Mutating a nanobody against a TfoX/Sxy family protein

The surface this nanobody covers is formed by two helices and their adjoining loops on a TfoX/Sxy family protein from the Terrabacteria group. One helix offers small side chains, the other an aromatic ring near acidic ones. Nothing here was made or assayed; all structures and binding effects are computed.

Target: MAYDELLAKRVQKTLAACGLEFIERKMFGGIAFMLNGNMCCGIIQDELVLRVGRETAREMIQDDHIRTMDFTGRPMHGFVMVEAEALMNNNSLFEWLEPAISFASSLPPK

Starting nanobody: DVQLQESGGGLVQAGGSLRLSCAASGSDTDIPLMGWWRQAPGKEREFVARITKRGIILLADSVKGRFTISIDSAENTLALQMNRLKPEDTAVYYCFALDDGDYWGQGTQVTVSS

Predicted starting complex, target first:
Amino acid sequence: MAYDELLAKRVQKTLAACGLEFIERKMFGGIAFMLNGNMCCGIIQDELVLRVGRETAREMIQDDHIRTMDFTGRPMHGFVMVEAEALMNNNSLFEWLEPAISFASSLPPK
Amino acid sequence: DVQLQESGGGLVQAGGSLRLSCAASGSDTDIPLMGWWRQAPGKEREFVARITKRGIILLADSVKGRFTISIDSAENTLALQMNRLKPEDTAVYYCFALDDGDYWGQGTQVTVSS
């Protein structure tokens, strides 16, 4: 498996506890969680992908454990990746997901 | 450990109002998310409303426009104002908190008579 299934189950449970309905989309190498047709978050290997928008992403990358998402040689603006080490720290998984949930919730349905 | 105590349930006629409260204790920090779920007889527990510590609210479609959720962060007290109640709102209402784990109250019965 190309993504951490235990982390995926934790994300699933946390998103369900928020009262939101997500659709999972498996991708080569990972899994994405879609809210009303918009990507909210995902997992590639053991790292958490968050769509937080450009402004929040610029703030979050000040943390050494968080970097911009770069796929196919191009930066994906508004997306960040959180390293597995940071996910083991004191923050709850919900606190990591919250900026992404907020951003995806603000978008019109697709 | 977070401990949750609900109050305010009861019997009310259709069209009436009730206000549920939930007092949270046992957390040293602000609780990231609190909310309400409900379970009607013979059905699964379903989402009603939640609010985050940043004040971001979500209501289930079935209660939008009738229910309002709020939190007093100074007292860690969650409230659910329920207006224009319908018989289908009859359920046990559970306070819920998402912190370092999932925390649930004991539930309070809301019965809406026709």

Numbering is sequential along each chain, not by an antibody scheme. Each step mutates the current lead, initially the starting nanobody, and is compared with it.

The first step is T52Y/R54Y in CDR2, where Thr52 rests on target Phe94 and Arg54 on target Glu98. Predicted affinity decreases. No reliable bound arrangement emerges, perhaps because the rings crowd the helix or because a positive charge near the glutamate is lost.

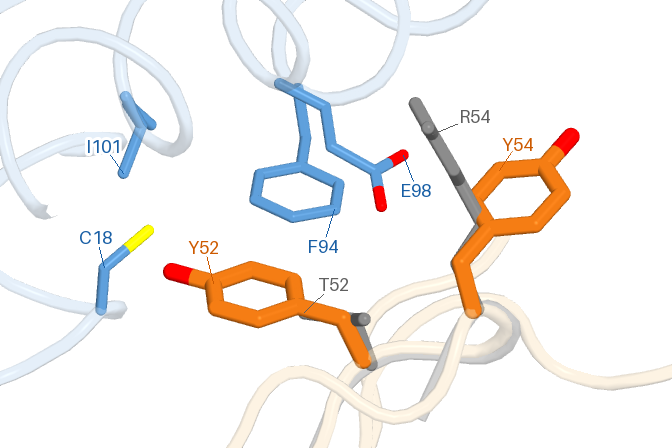
T52Y/R54Y overlaid on the earlier pose near target Cys18, Phe94, Glu98 and Ile101, with old side chains gray, new ones orange and target residues blue. Here and below, any dashes link polar atoms that lie close in one sampled model; some don't hold up in repeat predictions, and the text doesn't count them.

D100E lengthens a CDR3 aspartate that has no lasting contact with the target. The calculation disfavors it. The nanobody's placement becomes uncertain, which the contacts do not explain.

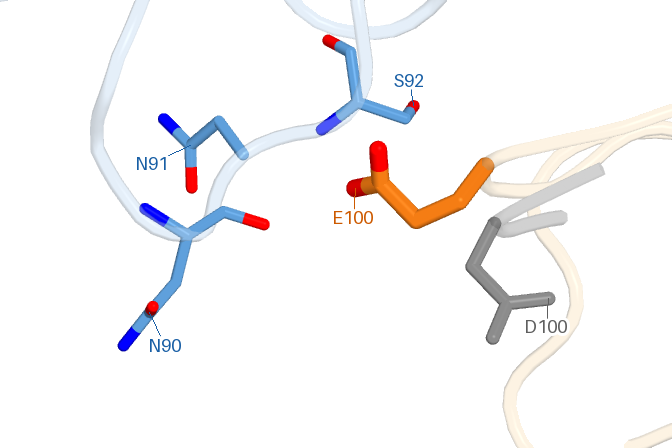
D100E beside target Asn90, Asn91 and Ser92.

In P32W/D99E, the CDR1 proline lies against target Phe94 and Glu95, while the CDR3 aspartate grazes target Ser92. The modelled interaction gets weaker. The complex is poorly defined; tryptophan may be too bulky here, though the glutamate could also be responsible.

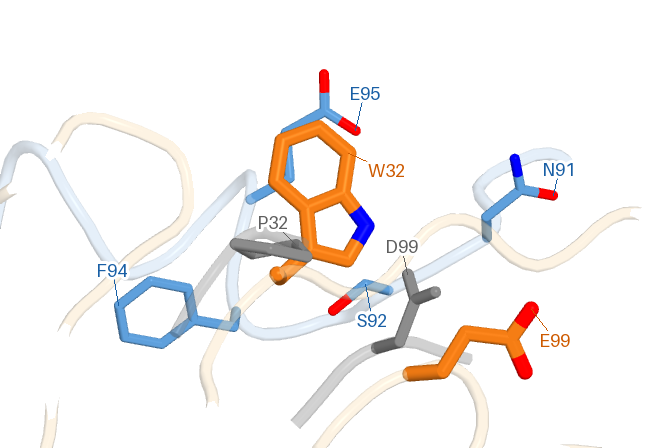
P32W/D99E with target Asn91, Ser92, Phe94 and Glu95.

D30N/D99A replaces Asp30 in CDR1, which makes no consistent contact, and Asp99 at the edge of target Ser92. The pair is predicted to improve binding and becomes the current lead. Asn30 brushes target Glu95, and Ala99 still grazes the serine. Shedding negative charge near an acidic helix plausibly helps.

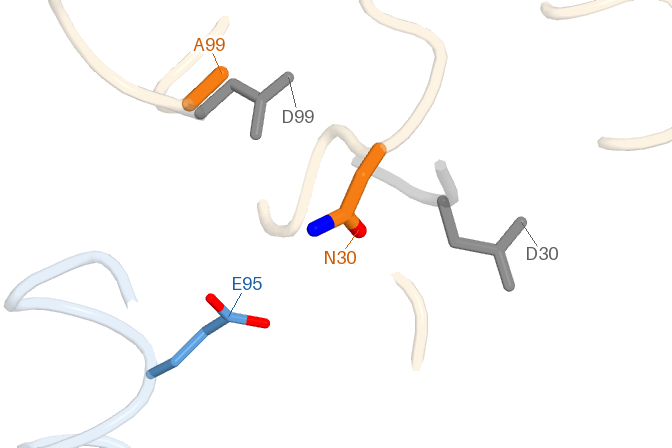
D30N/D99A with target Glu95.

Next comes L58Y/F96L/L98E. Leu58 in CDR2 skims target Cys18, Gly19 and Leu20; in CDR3, Phe96 covers target Ala17, and Leu98 meets both that alanine and target Phe94. Predicted affinity decreases sharply. No dependable pose remains. A carboxylate among nonpolar groups is a likely cost, since burying it strips away water, but the mutations cannot be separated.

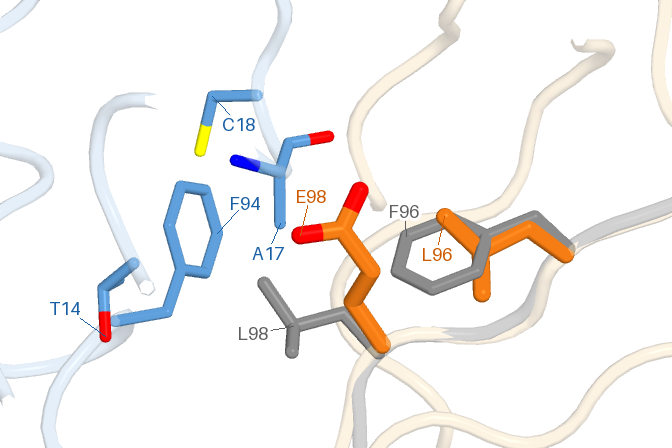
F96L and L98E overlaid on the earlier pose near target Thr14, Ala17, Cys18 and Phe94.

L33S/L58I/F96L alters CDR1's Leu33, which sits against target Cys18 and Phe94, along with the lightly engaged Leu58 and the Phe96 over target Ala17. The calculation strongly disfavors the set. Docking is again uncertain, possibly because the smaller residues at 33 and 96 remove hydrophobic surface.

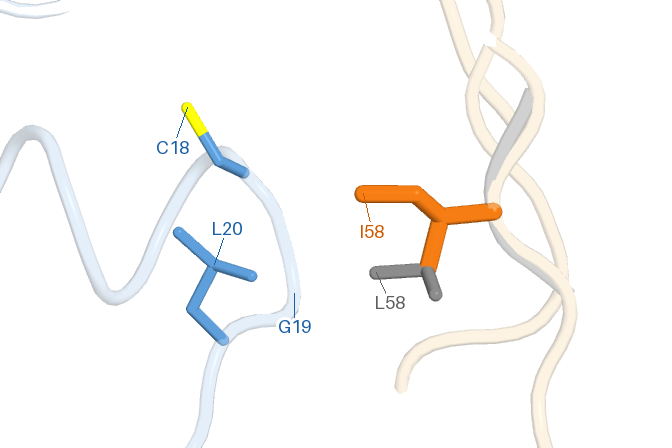
L58I overlaid on the earlier pose near target Cys18, Gly19 and Leu20.

L33F/R54Y puts rings in place of Leu33, on target Cys18 and Phe94, and Arg54, which in the current lead forms a salt bridge with target Glu98. The modelled interaction gets much weaker. With no trustworthy pose, crowding at 33 and loss of the charge pair are both possible causes.

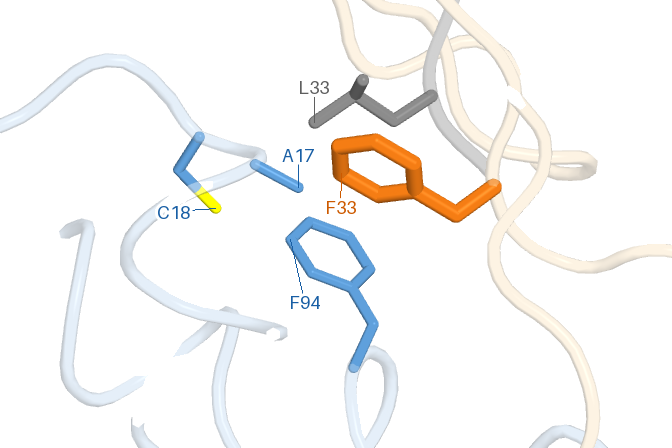
L33F with target Ala17, Cys18 and Phe94.

T52S/L58N changes two CDR2 residues, the threonine on target Phe94 and the leucine skimming target Cys18 to Leu20. Predicted affinity increases greatly, making this the current lead. Ser52 keeps the phenylalanine contact and hydrogen-bonds to target Glu98, while Asn58 has no regular partner. The binder's Trp37, Arg50 and Ile56 gain packing on target Gly19, Cys18 and Glu98, respectively; Pro32 leaves target Phe94, and Leu33 leaves target Cys18. The nanobody seems to reseat, perhaps because serine lacks threonine's methyl group, although neither mutation is tried alone.

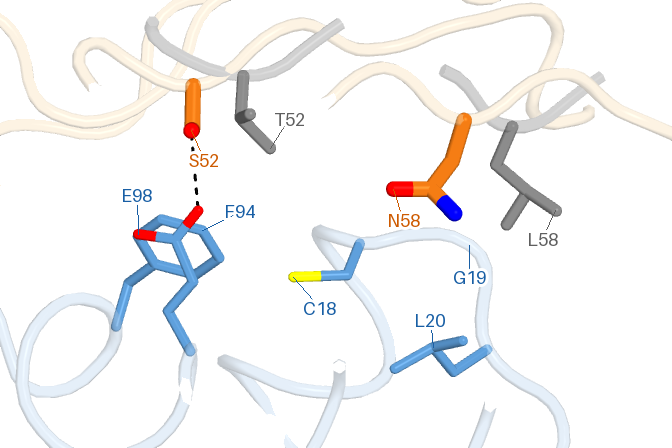
T52S/L58N with target Cys18, Gly19, Leu20, Phe94 and Glu98.

D100E returns, with Asp100 now just reaching target Asn91. Predicted affinity is essentially unchanged, and the lead stays. Glu100 holds no contact; Pro32 regains target Phe94, while Lys53 loses its salt bridge to target Glu95. The longer acid has offered nothing in either background.

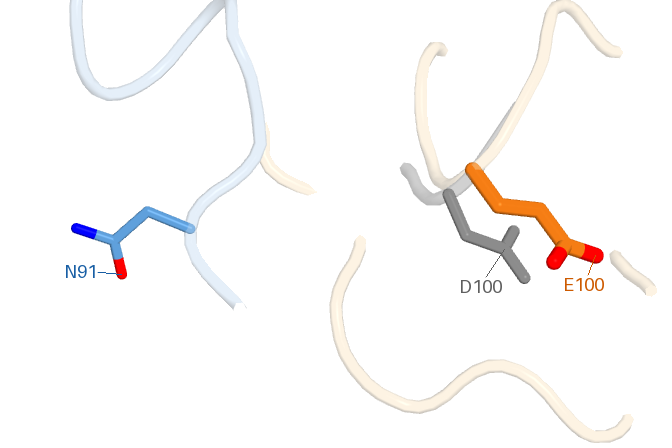
D100E beside target Asn91.

L33Y acts alone on the leucine lying against target Phe94. It is predicted to impair binding severely. Yet Tyr33 contacts target Ala17, Cys18 and Phe94 and hydrogen-bonds to the alanine's backbone. These contacts do not explain the loss; the ring may strain a space better suited to leucine.

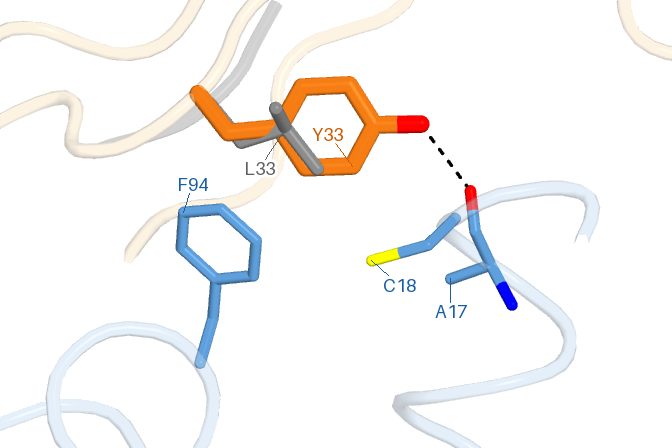
L33Y with target Ala17, Cys18 and Phe94.

In I56T/L98I, CDR2's Ile56 starts against target Glu98 and CDR3's Leu98 against target Phe94. The calculation shows no real preference, so the pair is left behind. Thr56 only grazes the glutamate, Ile98 lightly touches target Thr14, Ala17, Cys18 and Phe94, and Trp37 gains a hydrogen bond to the backbone of target Ala17. Looser packing may offset that bond.

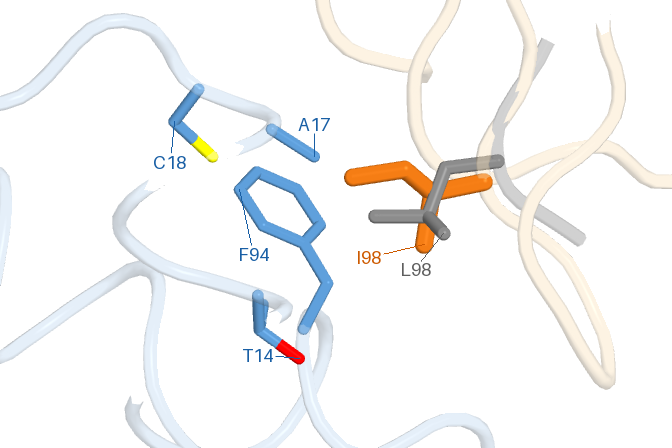
L98I with target Thr14, Ala17, Cys18 and Phe94.

P32K replaces the proline resting on target Glu95. Predicted affinity decreases steeply. Lys32 keeps that contact and adds a salt bridge, so the contacts give no clear cause. Exposed charge pairs often contribute little, and a long side chain may fit this position poorly.

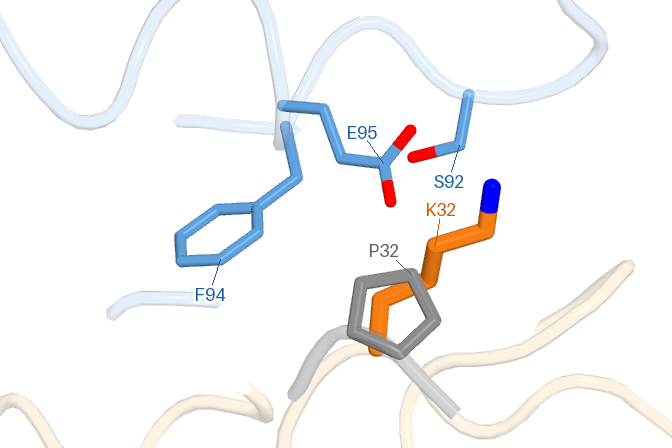
P32K with target Ser92, Phe94 and Glu95.

P32A/D100S trims the same proline on target Glu95 and the aspartate bordering target Asn91. The modelled interaction holds about level, and the lead is retained. Ala32 brushes target Asn91, Phe94 and Glu95, Ser100 brushes target Asn90, and Arg54 forms a salt bridge with target Glu98. Small residues appear tolerated at both positions.

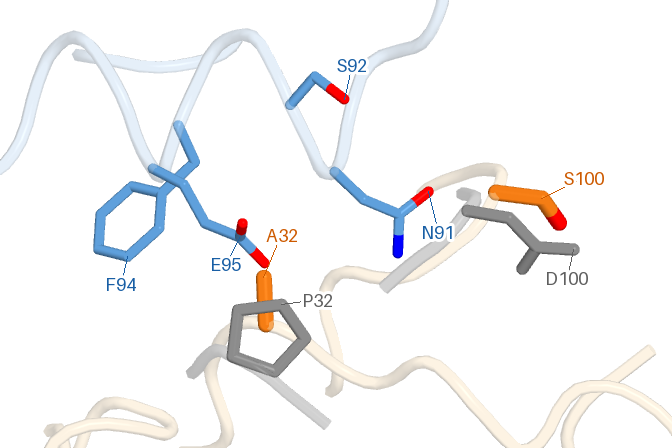
P32A/D100S with target Asn91, Ser92, Phe94 and Glu95.

P32A/M34W/G101E combines the change at Pro32, on target Glu95, with changes at Met34 in CDR1 and Gly101 in CDR3, neither of which holds a contact. The calculation favors it, and it becomes the current lead. Ala32 nestles against target Asn91 and Glu95, Glu101 grazes target Asn90, and Trp34 has no steady partner. Asn30 gains a backbone hydrogen bond to target Asn91, and Leu98 reaches target Asn90 and Asn91. The mutations may jointly reshape the loops toward these asparagines.

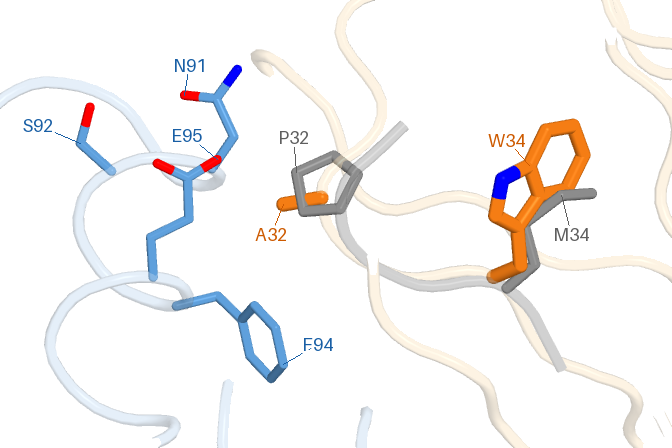
P32A and M34W with target Asn91, Ser92, Phe94 and Glu95.

S52H/A99R/D102G follows. Ser52 touches target Phe94 and hydrogen-bonds to target Glu98; in CDR3, Ala99 pairs backbone to backbone with target Asn91, and Asp102 skims target Lys13 and Asn90. The modelled interaction gets far weaker. No credible pose is found. As with tyrosine earlier, a ring at 52 may not fit, though both were accompanied by other mutations.

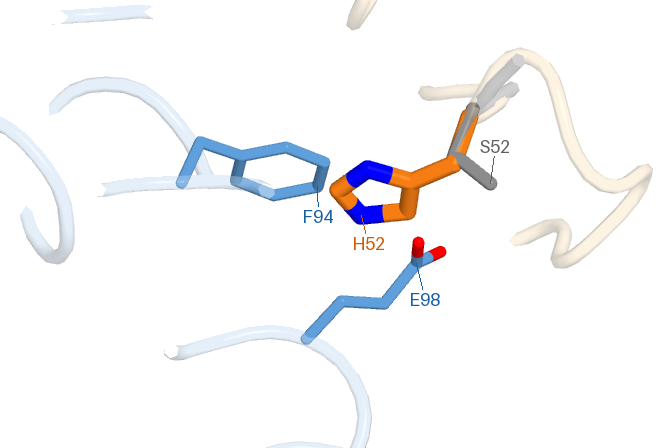
S52H overlaid on the earlier pose near target Phe94 and Glu98.

L98I now comes alone, at a leucine contacting target Asn90, Asn91 and Phe94. Predicted affinity increases, and the variant takes over as the current lead. Ile98 keeps target Asn90 and Phe94, Ala32 gains the phenylalanine, and Trp37 again bonds to the backbone of target Ala17. Branching nearer the backbone may let neighbors settle closer. Earlier, I56T or the different loops may have masked this benefit.

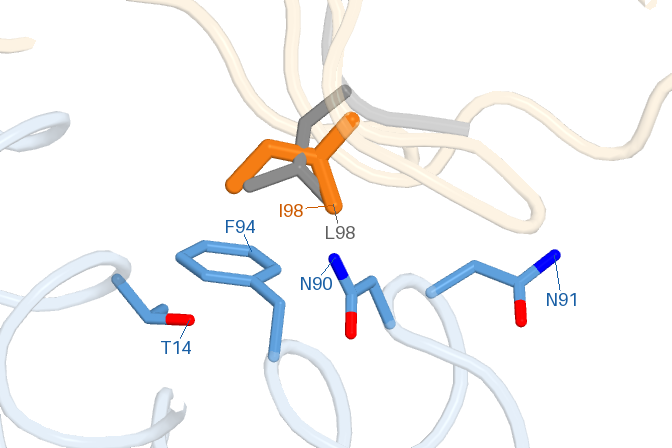
L98I with target Thr14, Asn90, Asn91 and Phe94.

L33A/I56T/E101G shrinks Leu33 on target Phe94, Ile56 on target Glu98, and Glu101 beside target Asn90. The set is predicted to impair binding greatly. Ala33 still meets the phenylalanine, Thr56 hydrogen-bonds to target Glu98, Gly101 loses touch, and Lys53 bridges to target Glu95. However, Asn30 and Ala32 lose their hold on target Asn91, and Trp37 loses its hydrogen bond. Smaller side chains probably give the loops less support.

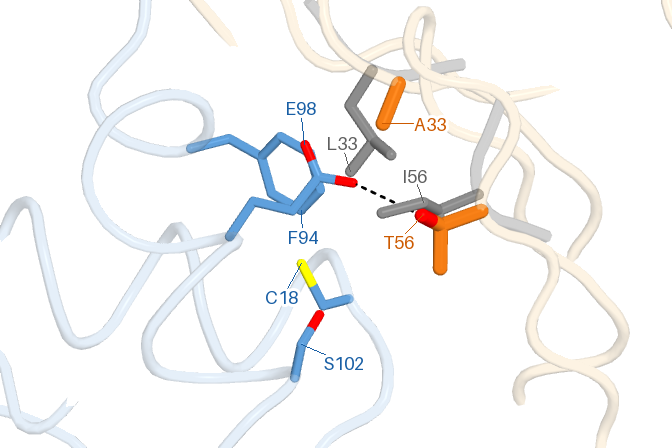
L33A and I56T with target Cys18, Phe94, Glu98 and Ser102.

The best design overall carries D30N/P32A/M34W/T52S/L58N/L98I/D99A/G101E. Its predicted binding is far stronger than the starting nanobody's, and its interface is modelled with confidence.

Final nanobody: DVQLQESGGGLVQAGGSLRLSCAASGSDTNIALWGWWRQAPGKEREFVARISKRGIINLADSVKGRFTISIDSAENTLALQMNRLKPEDTAVYYCFAIADEDYWGQGTQVTVSS

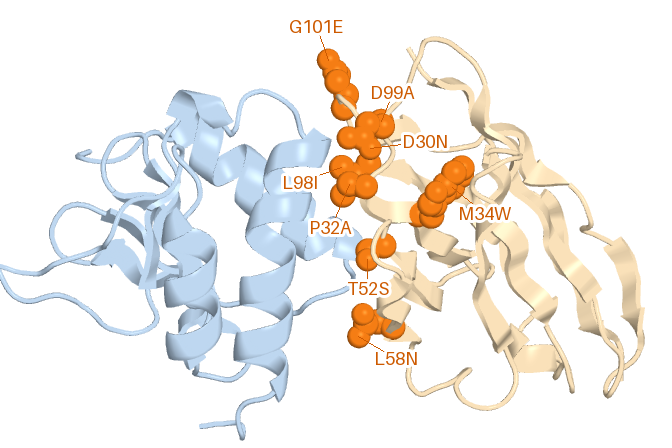
The final complex, with the target pale blue, the nanobody pale orange and side chains that differ from the start as orange spheres.

The predictions favor compact side chains around target Phe94: the binder's Ala32, Leu33, Ser52 and Ile98. Ser52 also offers a hydroxyl to target Glu98, against which Ile56 packs. On the other helix and its loop, target Ala16 to Gly19 are covered by the binder's framework Trp37 and Phe47 together with Phe96, while Trp37 and Arg50 hydrogen-bond to the backbone of target Ala17 and Cys18. Target Asn90 and Asn91 take backbone hydrogen bonds from binder positions 30, 99 and 100, and a further bond from Asp102; neutral residues at 30 and 99 are favored as a pair.

The calculation most clearly disfavors tyrosine at binder position 33 and lysine at 32, despite the polar contacts each adds. Evidence from combined mutations also argues against shrinking Leu33 or Phe96, placing rings at 32, 52 or 54, and putting an acid at 98. On this surface, the predictions appear to reward close fit more than an extra salt bridge or hydrogen bond.